Scientist: The target is a bacterial single-stranded DNA-binding protein: MNSVSLTGYLVANIESTEKGFVNFLLIAPRSASPGGTPRTDAIPCSCSGSEAAFAKAYLKKGSNIKVTGSIRVYGKEWCVNVNKISIGT

The starting binder is a nanobody, numbered sequentially rather than by an antibody scheme: EVQLVESGGGLVQPGGSLRLSCAASGFTLSDYLMSWVRQAPGKGLEWVSYIFEPLNMINYADSVKGRFTISRDNSKNTLYLQMNSLRAEDTASYYCARGLVLDGDPAVWGQGTLVTVSS

A model of the two together, with the target as the first chain:
Amino acid sequence: MNSVSLTGYLVANIESTEKGFVNFLLIAPRSASPGGTPRTDAIPCSCSGSEAAFAKAYLKKGSNIKVTGSIRVYGKEWCVNVNKISIGT
Amino acid sequence: EVQLVESGGGLVQPGGSLRLSCAASGFTLSDYLMSWVRQAPGKGLEWVSYIFEPLNMINYADSVKGRFTISRDNSKNTLYLQMNSLRAEDTASYYCARGLVLDGDPAVWGQGTLVTVSS
Repeated sequence: MNSVSLTGYLVANIESTEKGFVNFLLIAPRSASPGGTPRTDAIPCSCSGSEAAFAKAYLKKGSNIKVTGSIRVYGKEWCVNVNKISIGT
Repeated sequence: EVQLVESGGGLVQPGGSLRLSCAASGFTLSDYLMSWVRQAPGKGLEWVSYIFEPLNMINYADSVKGRFTISRDNSKNTLYLQMNSLRAEDTASYYCARGLVLDGDPAVWGQGTLVTVSS
């Protein structure tokens, strides 16, 4: 099984588009650090088809979302290949 | 073994320009998400720019968009930040990082280079 579920937010508008793909960086909070600064992970995400159209139309800086998808590896790096995006309240 | 070394900081007048360099060793820059972050005196970290070549992603914080340009020279394994139209609020220590470091707990980043914008 190759399945991922993450919640997080965008720090920038979507600027990285290629024919049929939308790419963005998801900032995923970790568990709170005791008494310290918040910890986060920067997760590269890529989507296509209807999810790419949705992302381009509705996602912007500050959007709080949930993504489900799978890990895709290419070269020495990886991204989430997004299957579904849900916008939070 | 893995190391990032920033350089190019200094004192500059408002409206001036500087180019920061980040020499990487122990890994290939173009395979990773690379970023610039800055920390003004007594403030928290602020994300400035990132580049992730595999997904053709380049982005900037709103405060620097249109004035700063991130780039890389893969033959020199070096990351750059061209800073134009500098303002007093750009005064900070600038760090390059592998990944995007928002929490001050770096996996790989350098010691930083100080940029002071003052008349």

Where does it sit?

Colleague: Every structure and outcome here comes from computation, with nothing measured in a lab. The nanobody covers several target strands and adjoining loops. Its Leu33, Tyr50 and Met57 gather around target Leu25, while Leu102 in CDR3 meets target Ile27. Binder Asp62, Lys65 and Asp105 form salt bridges with target Lys61, Glu15 and Arg39, respectively.

Scientist: Call the best design so far the reference, with each mutant built on it. How should D31W with F52N rank against it?

Colleague: Binder Asp31 grazes target Lys76 and Glu77, and Phe52 rests on target Pro44 and Glu77. Predicted binding falls below the reference, with no reliable pose. Small, polar asparagine may be a poor substitute for a ring lying against proline.

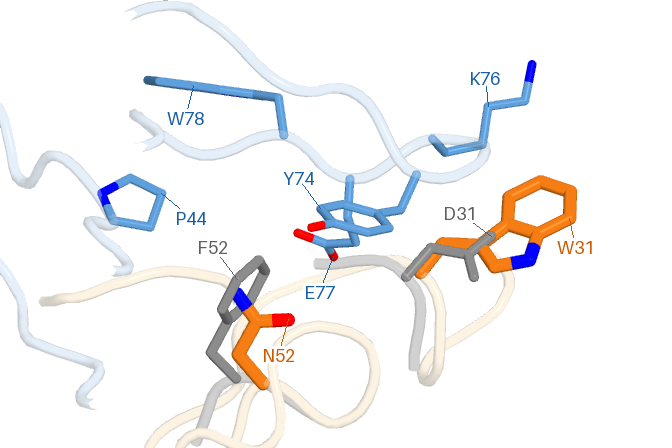
F52N and D31W near target Pro44, Lys76 and Glu77, with old side chains gray, new ones orange and target residues blue. These views use one predicted model apiece and draw its polar contacts as dashes; the description keeps to bonds found in a majority of the models.

Scientist: What are Y50T and L55F expected to do to target engagement?

Colleague: In CDR2, Tyr50 touches target Leu25, and Leu55 lies among target Asn23, Tyr74 and Cys79. Engagement is predicted to weaken, and the new contacts are uncertain. Threonine may fall short of the target leucine, or phenylalanine may crowd its neighbors.

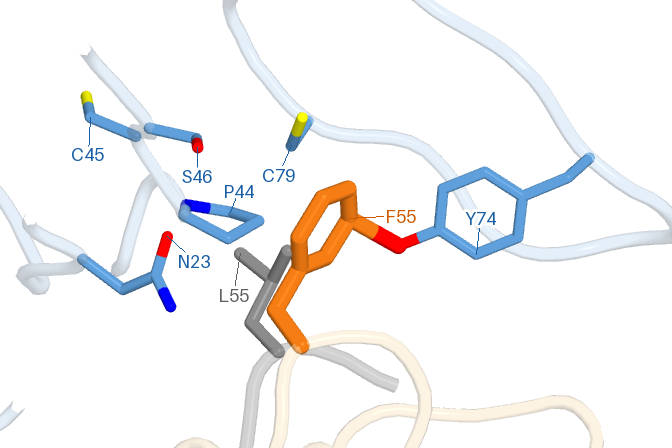
L55F beside target Asn23, Tyr74 and Cys79.

Scientist: Is Y50H with P54K deleterious or advantageous?

Colleague: These replace the binder's tyrosine on target Leu25 and its proline on target Tyr74. The pair is predicted to be deleterious, leaving the placement unclear. Histidine may be too polar for leucine, and losing proline could loosen the CDR2 turn.

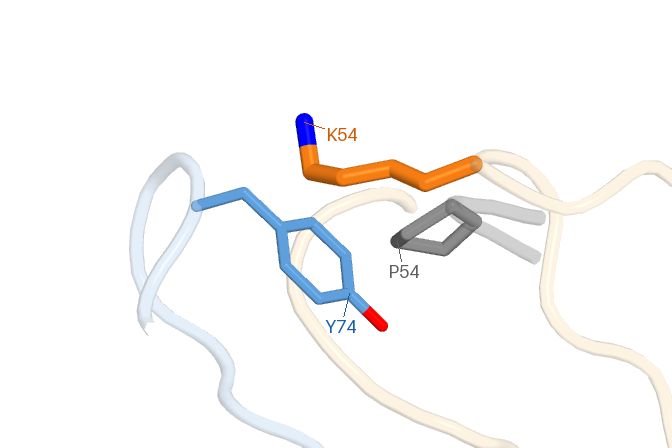
P54K near target Tyr74, laid onto the reference pose.

Scientist: After N59L and D105Y, is the nanobody predicted to bind more or less avidly?

Colleague: Binder Asn59 touches target Ala12 and Glu15 and hydrogen-bonds to the backbone of target Asn13; Asp105 pairs with target Arg39. Less avidly, the prediction suggests. No dependable pose emerges, but leucine's side chain cannot hydrogen-bond and tyrosine cannot supply the charge.

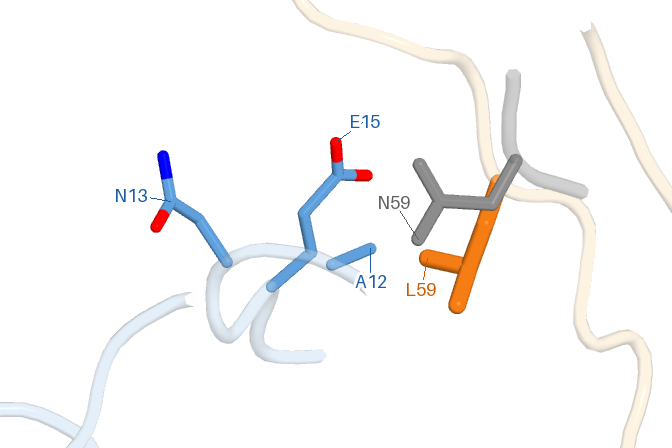
N59L beside target Ala12, Asn13 and Glu15.

Scientist: What affinity change is expected for Y50F with M57L?

Colleague: Both old residues touch target Leu25, and Met57 also reaches target Ser16, Asn23 and Phe24. An increase is expected, so this becomes the reference. Phe50 stays on target Leu25, and Leu57 covers target Asn23 through Leu25. Binder Asn56 and Asn59 lose hydrogen bonds to target Ser16 and Asn13, and Asn59 leaves target Glu15. A more hydrophobic surround for the target leucine may outweigh those losses.

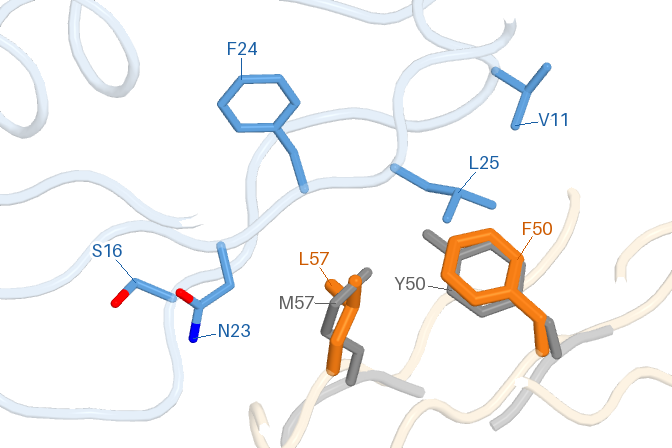
M57L and Y50F around target Asn23, Phe24 and Leu25.

Scientist: Could F52M with D105W change the predicted hold on the target?

Colleague: Binder Phe52 lies on target Pro44 and Glu77, and Asp105 bridges to target Arg39. The modelled hold is looser, without a settled pose. Flexible methionine may not replace a flat ring, or tryptophan may be too bulky.

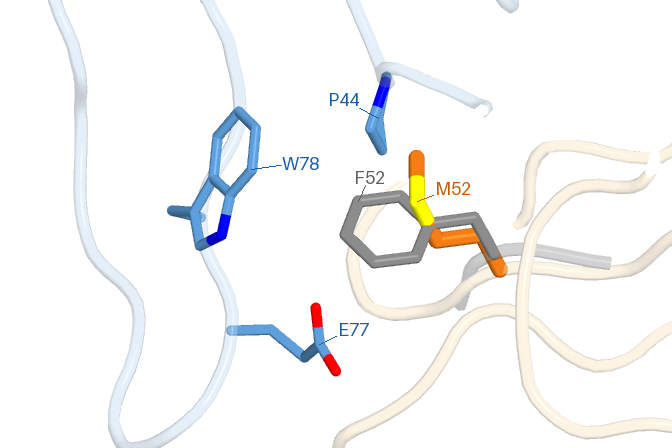
F52M near target Pro44, Glu77 and Trp78, overlaid on the reference pose.

Scientist: Where does the mutant with Y32K, L55S and L57F rank?

Colleague: Binder Tyr32 brushes target Glu77. Leu55 now contacts target Asn23, Pro44, Ser46 and Cys79, and Leu57 covers target Asn23 through Leu25. Predicted binding is far below the reference, with contacts unresolved. Serine probably leaves a gap, and phenylalanine may fit poorly against the strand.

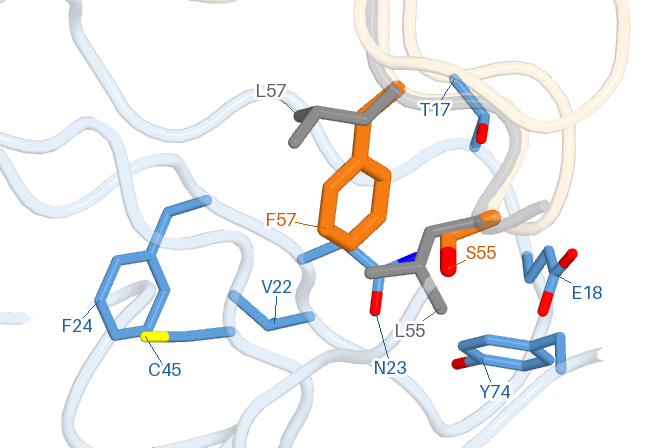
L55S and L57F near target Asn23, Phe24 and Tyr74, laid onto the reference pose.

Scientist: Predict the consequence of Y32L, L33H and L55Y for engagement.

Colleague: Binder Tyr32 skims target Glu77, Leu33 meets target Leu25, and Leu55 nestles by target Pro44 and Cys79. Much weaker engagement is predicted, and no pose is trustworthy. Histidine brings polarity to a hydrophobic contact, while tyrosine may overfill the space at position 55.

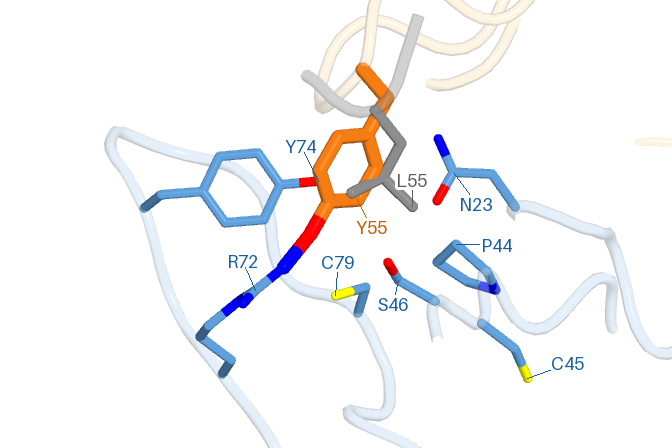
L55Y among target Asn23, Pro44, Ser46 and Cys79.

Scientist: Is L57I with N59Y expected to harm or help binding?

Colleague: Binder Leu57 lies along target Asn23 through Leu25, and Asn59 touches target Ala12. The prediction is harm, with no clear arrangement. Isoleucine branches closer to the backbone and may fit differently; tyrosine may need more room than the target loop allows.

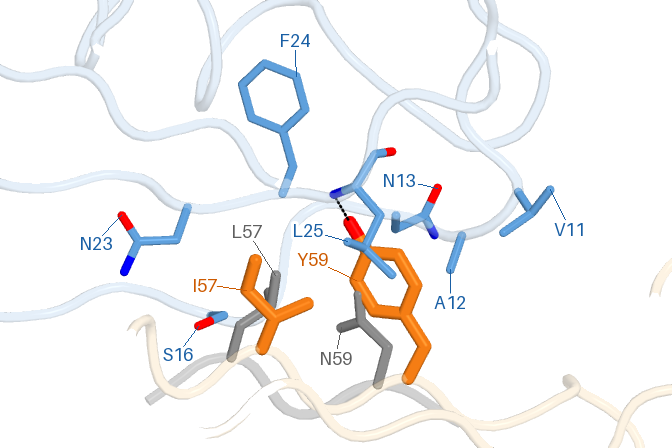
N59Y and L57I beside target Ala12, Phe24 and Leu25.

Scientist: With L33Y and D103Q, is predicted binding more or less avid?

Colleague: Binder Leu33 sits on target Leu25, and Asp103 only grazes target Thr37 and Pro38. Less avid, as modelled, and the pose changes. Tyr33 touches target Ala12 and Leu25, hydrogen-bonding to the latter's backbone. Gln103 meets target Phe21 and hydrogen-bonds to target Asn23, Ser46 and Arg72. These new bonds apparently do not compensate for leaving the earlier arrangement.

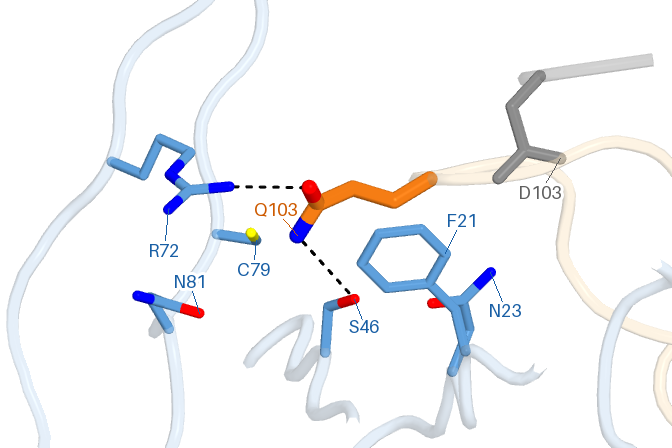
D103Q near target Phe21, Asn23, Ser46 and Arg72, with the old binder laid onto the new pose.

Scientist: What is the expected affinity change for Y32E, F52H and D105F?

Colleague: Binder Tyr32 and Phe52 border target Glu77, Phe52 also covers target Pro44, and Asp105 pairs with target Arg39. A large decrease is expected. The geometry is uncertain, but glutamate could repel target Glu77, and histidine offers proline a less hydrophobic face.

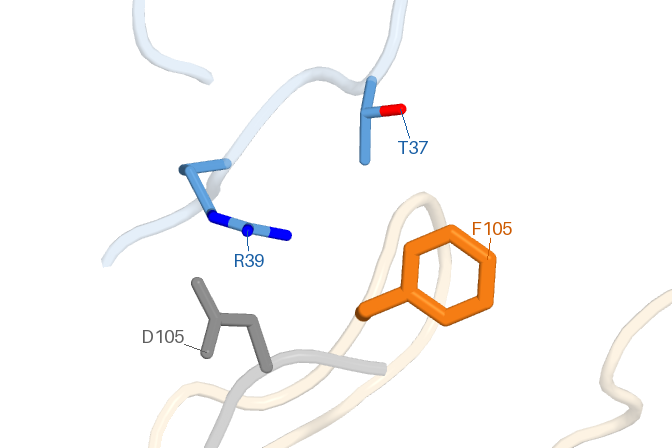
D105F beside target Thr37 and Arg39.

Scientist: Could L55N with N59W tighten or loosen the modelled hold?

Colleague: Binder Leu55 fills the space by target Asn23, Pro44 and Cys79, while Asn59 meets target Ala12. The computed hold is far looser, with no convincing pose. Asparagine is close to leucine in size, so its polarity may be the trouble, though tryptophan's bulk could also contribute.

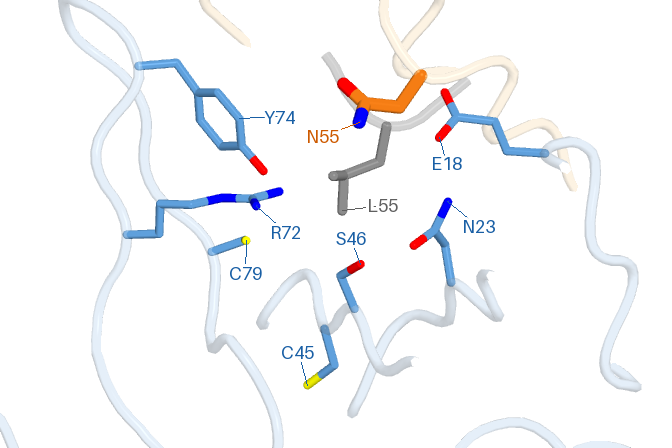
L55N near target Asn23, Ser46 and Cys79, superimposed on the reference pose.

Scientist: How do F50G, N56E and L57N together rank?

Colleague: Binder Phe50 and Leu57 flank target Leu25, and Asn56 hydrogen-bonds to target Glu18. Far below the reference in predicted binding, with the placement unresolved. The replacements likely strip hydrophobic cover from the target leucine and bring two negative charges together.

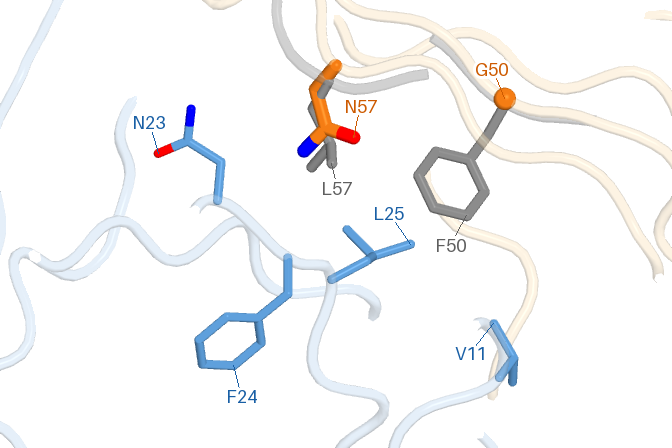
L57N and F50G near target Val11, Phe24 and Leu25, laid onto the reference pose.

Scientist: What happens to engagement with P54Q, N56H and N59M?

Colleague: Binder Pro54 has no consistent contact in this reference, Asn56 bonds to target Glu18, and Asn59 touches target Ala12. Engagement is predicted to be much weaker. There are no reliable new contacts to explain it; proline and asparagine may help maintain CDR2's shape.

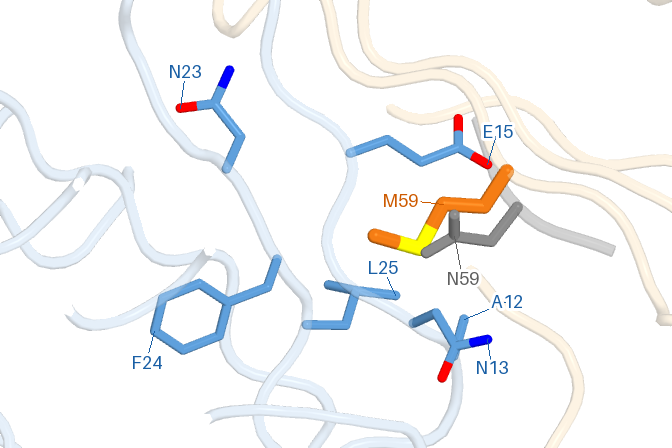
N59M beside target Ala12, Asn13 and Glu15.

Scientist: Is L102F with D105T advantageous or deleterious?

Colleague: In CDR3, Leu102 leans on target Ile27, and Asp105 pairs with target Arg39. Strongly deleterious, by prediction, and the pose is uncertain. Phenylalanine may be too large beside the target isoleucine, and threonine cannot keep the salt bridge.

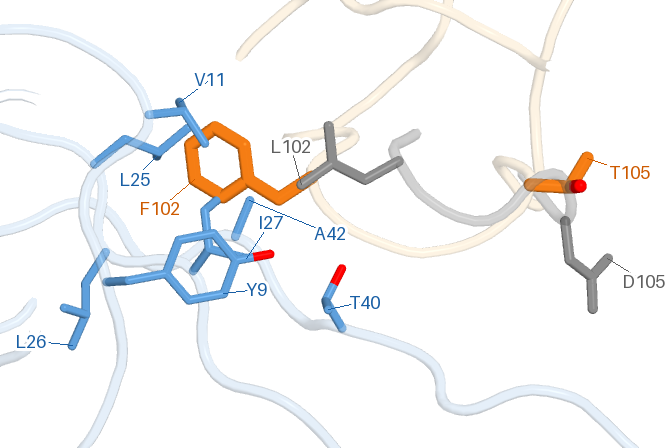
L102F and D105T with target Tyr9, Ile27 and Thr40, overlaid on the reference pose.

Scientist: After L100F and L102V, is the nanobody expected to bind more or less avidly?

Colleague: Binder Leu100 scarcely reaches target Leu25, Ile27 and Ala42, while Leu102 contacts target Ile27. Far more avidly, the prediction says, making this the reference. Phe100 now lies against all three plus target Val11, and Val102 keeps target Ile27. Binder Asn56 regains its backbone bond to target Ser16, while Asp105 loses target Arg39. The ring plausibly fills an underused hydrophobic patch, with the smaller valine perhaps making room.

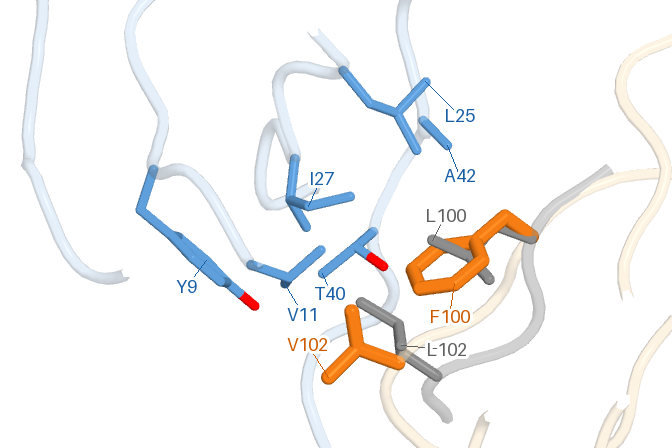
L100F and L102V against target Val11, Leu25, Ile27 and Ala42.

Scientist: What affinity change is expected from F100I with V102Q?

Colleague: Binder Phe100 spans that patch, and Val102 adjoins it at target Ile27. A large decrease is predicted, with no secure pose. Isoleucine probably lacks the ring's reach, and glutamine puts a polar group by a nonpolar surface.

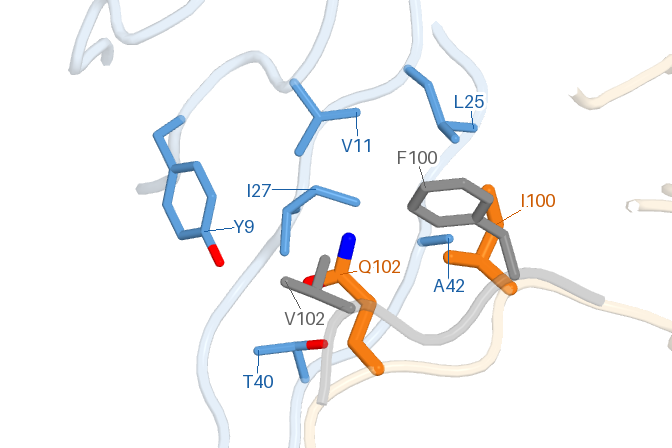
F100I and V102Q near target Val11, Leu25 and Ile27.

Scientist: Could D31Y, Y32K and I58L alter the computed hold?

Colleague: Binder Asp31 grazes target Lys76 and Glu77, Tyr32 now rests on that glutamate, and Ile58 brushes target Ser16. The predicted hold is tighter, and this becomes the reference. Lys32 forms a salt bridge with target Glu77, while Tyr31 and Leu58 only skim target Glu77 and Glu15, respectively. The charge pair is a plausible reason, though no mutant isolates it. Y32K also appears with L55S and L57F, where its companions may mask a benefit.

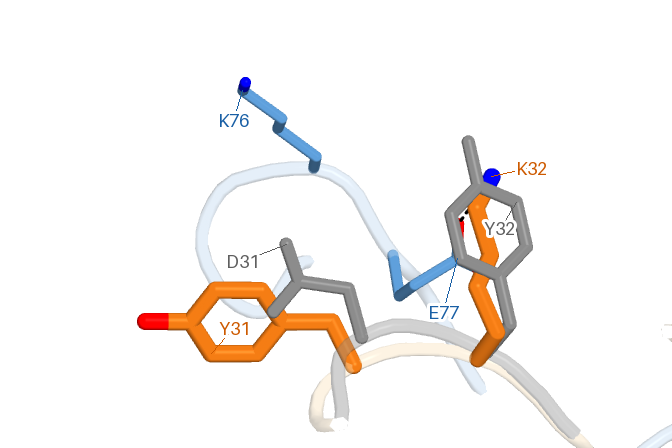
Y32K and D31Y beside target Lys76 and Glu77.

Scientist: How should L58Y with V102F be ranked?

Colleague: Binder Leu58 lightly touches target Glu15, and Val102 sits on target Ile27. Below the reference in predicted binding. Tyr58 only grazes target Glu15 and Ser16, and Phe102 trades target Ile27 for target Tyr9. Binder Asn59 gains contact with target Glu15, but Asn56 loses its hydrogen bond to target Glu18. Both mutants carrying Phe102 fare worse, suggesting that a ring fits poorly there.

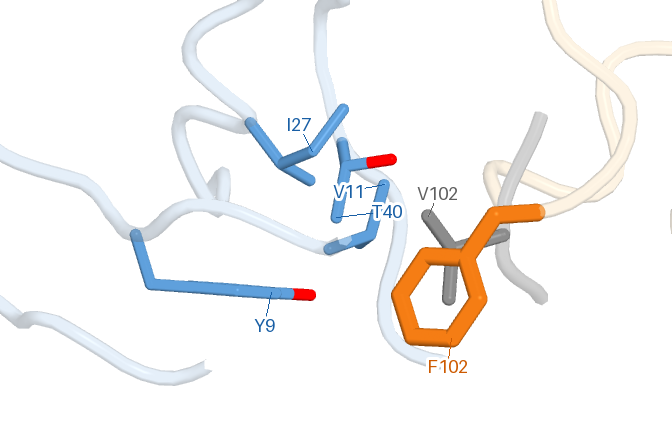
V102F near target Tyr9, Val11, Ile27 and Thr40.

Scientist: Which design is best overall?

Colleague: The one carrying D31Y, Y32K, Y50F, M57L, I58L, L100F and L102V, which has a confidently modelled interface and is predicted to bind far better than the start: EVQLVESGGGLVQPGGSLRLSCAASGFTLSYKLMSWVRQAPGKGLEWVSFIFEPLNLLNYADSVKGRFTISRDNSKNTLYLQMNSLRAEDTASYYCARGFVVDGDPAVWGQGTLVTVSS

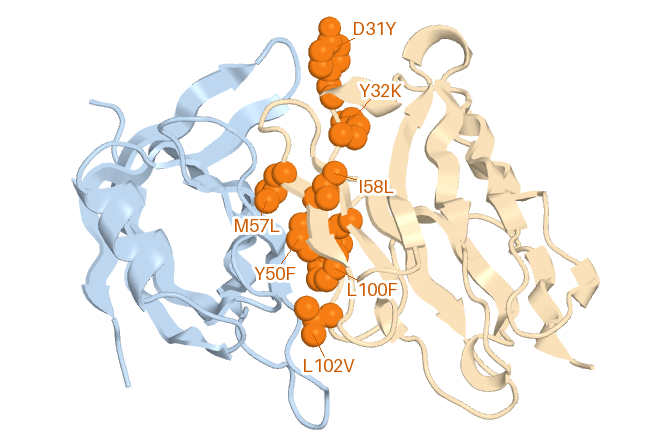
The final complex, with the target pale blue, the binder pale orange and side chains that differ from the start as orange spheres.

Scientist: What does this target want from a binder?

Colleague: The predictions favor hydrophobic cover over target Val11, Leu25, Ile27 and Ala42, supplied by binder Phe50 and Phe100, leucines at 33 and 57, and a compact Val102. They also favor keeping binder Phe52 and Leu55 against target Pro44. Around that core, binder Lys32, Asp62 and Lys65 complement target Glu77, Lys61 and Glu15, and asparagines at 56 and 59 provide hydrogen bonds. The salt bridge to target Arg39 appears dispensable.

They disfavor polar or very small residues in the binder's core, rings at 55 or 102, and bulkier, hydrophobic residues at 59. Because every mutant combines replacements, each single-position preference remains an inference.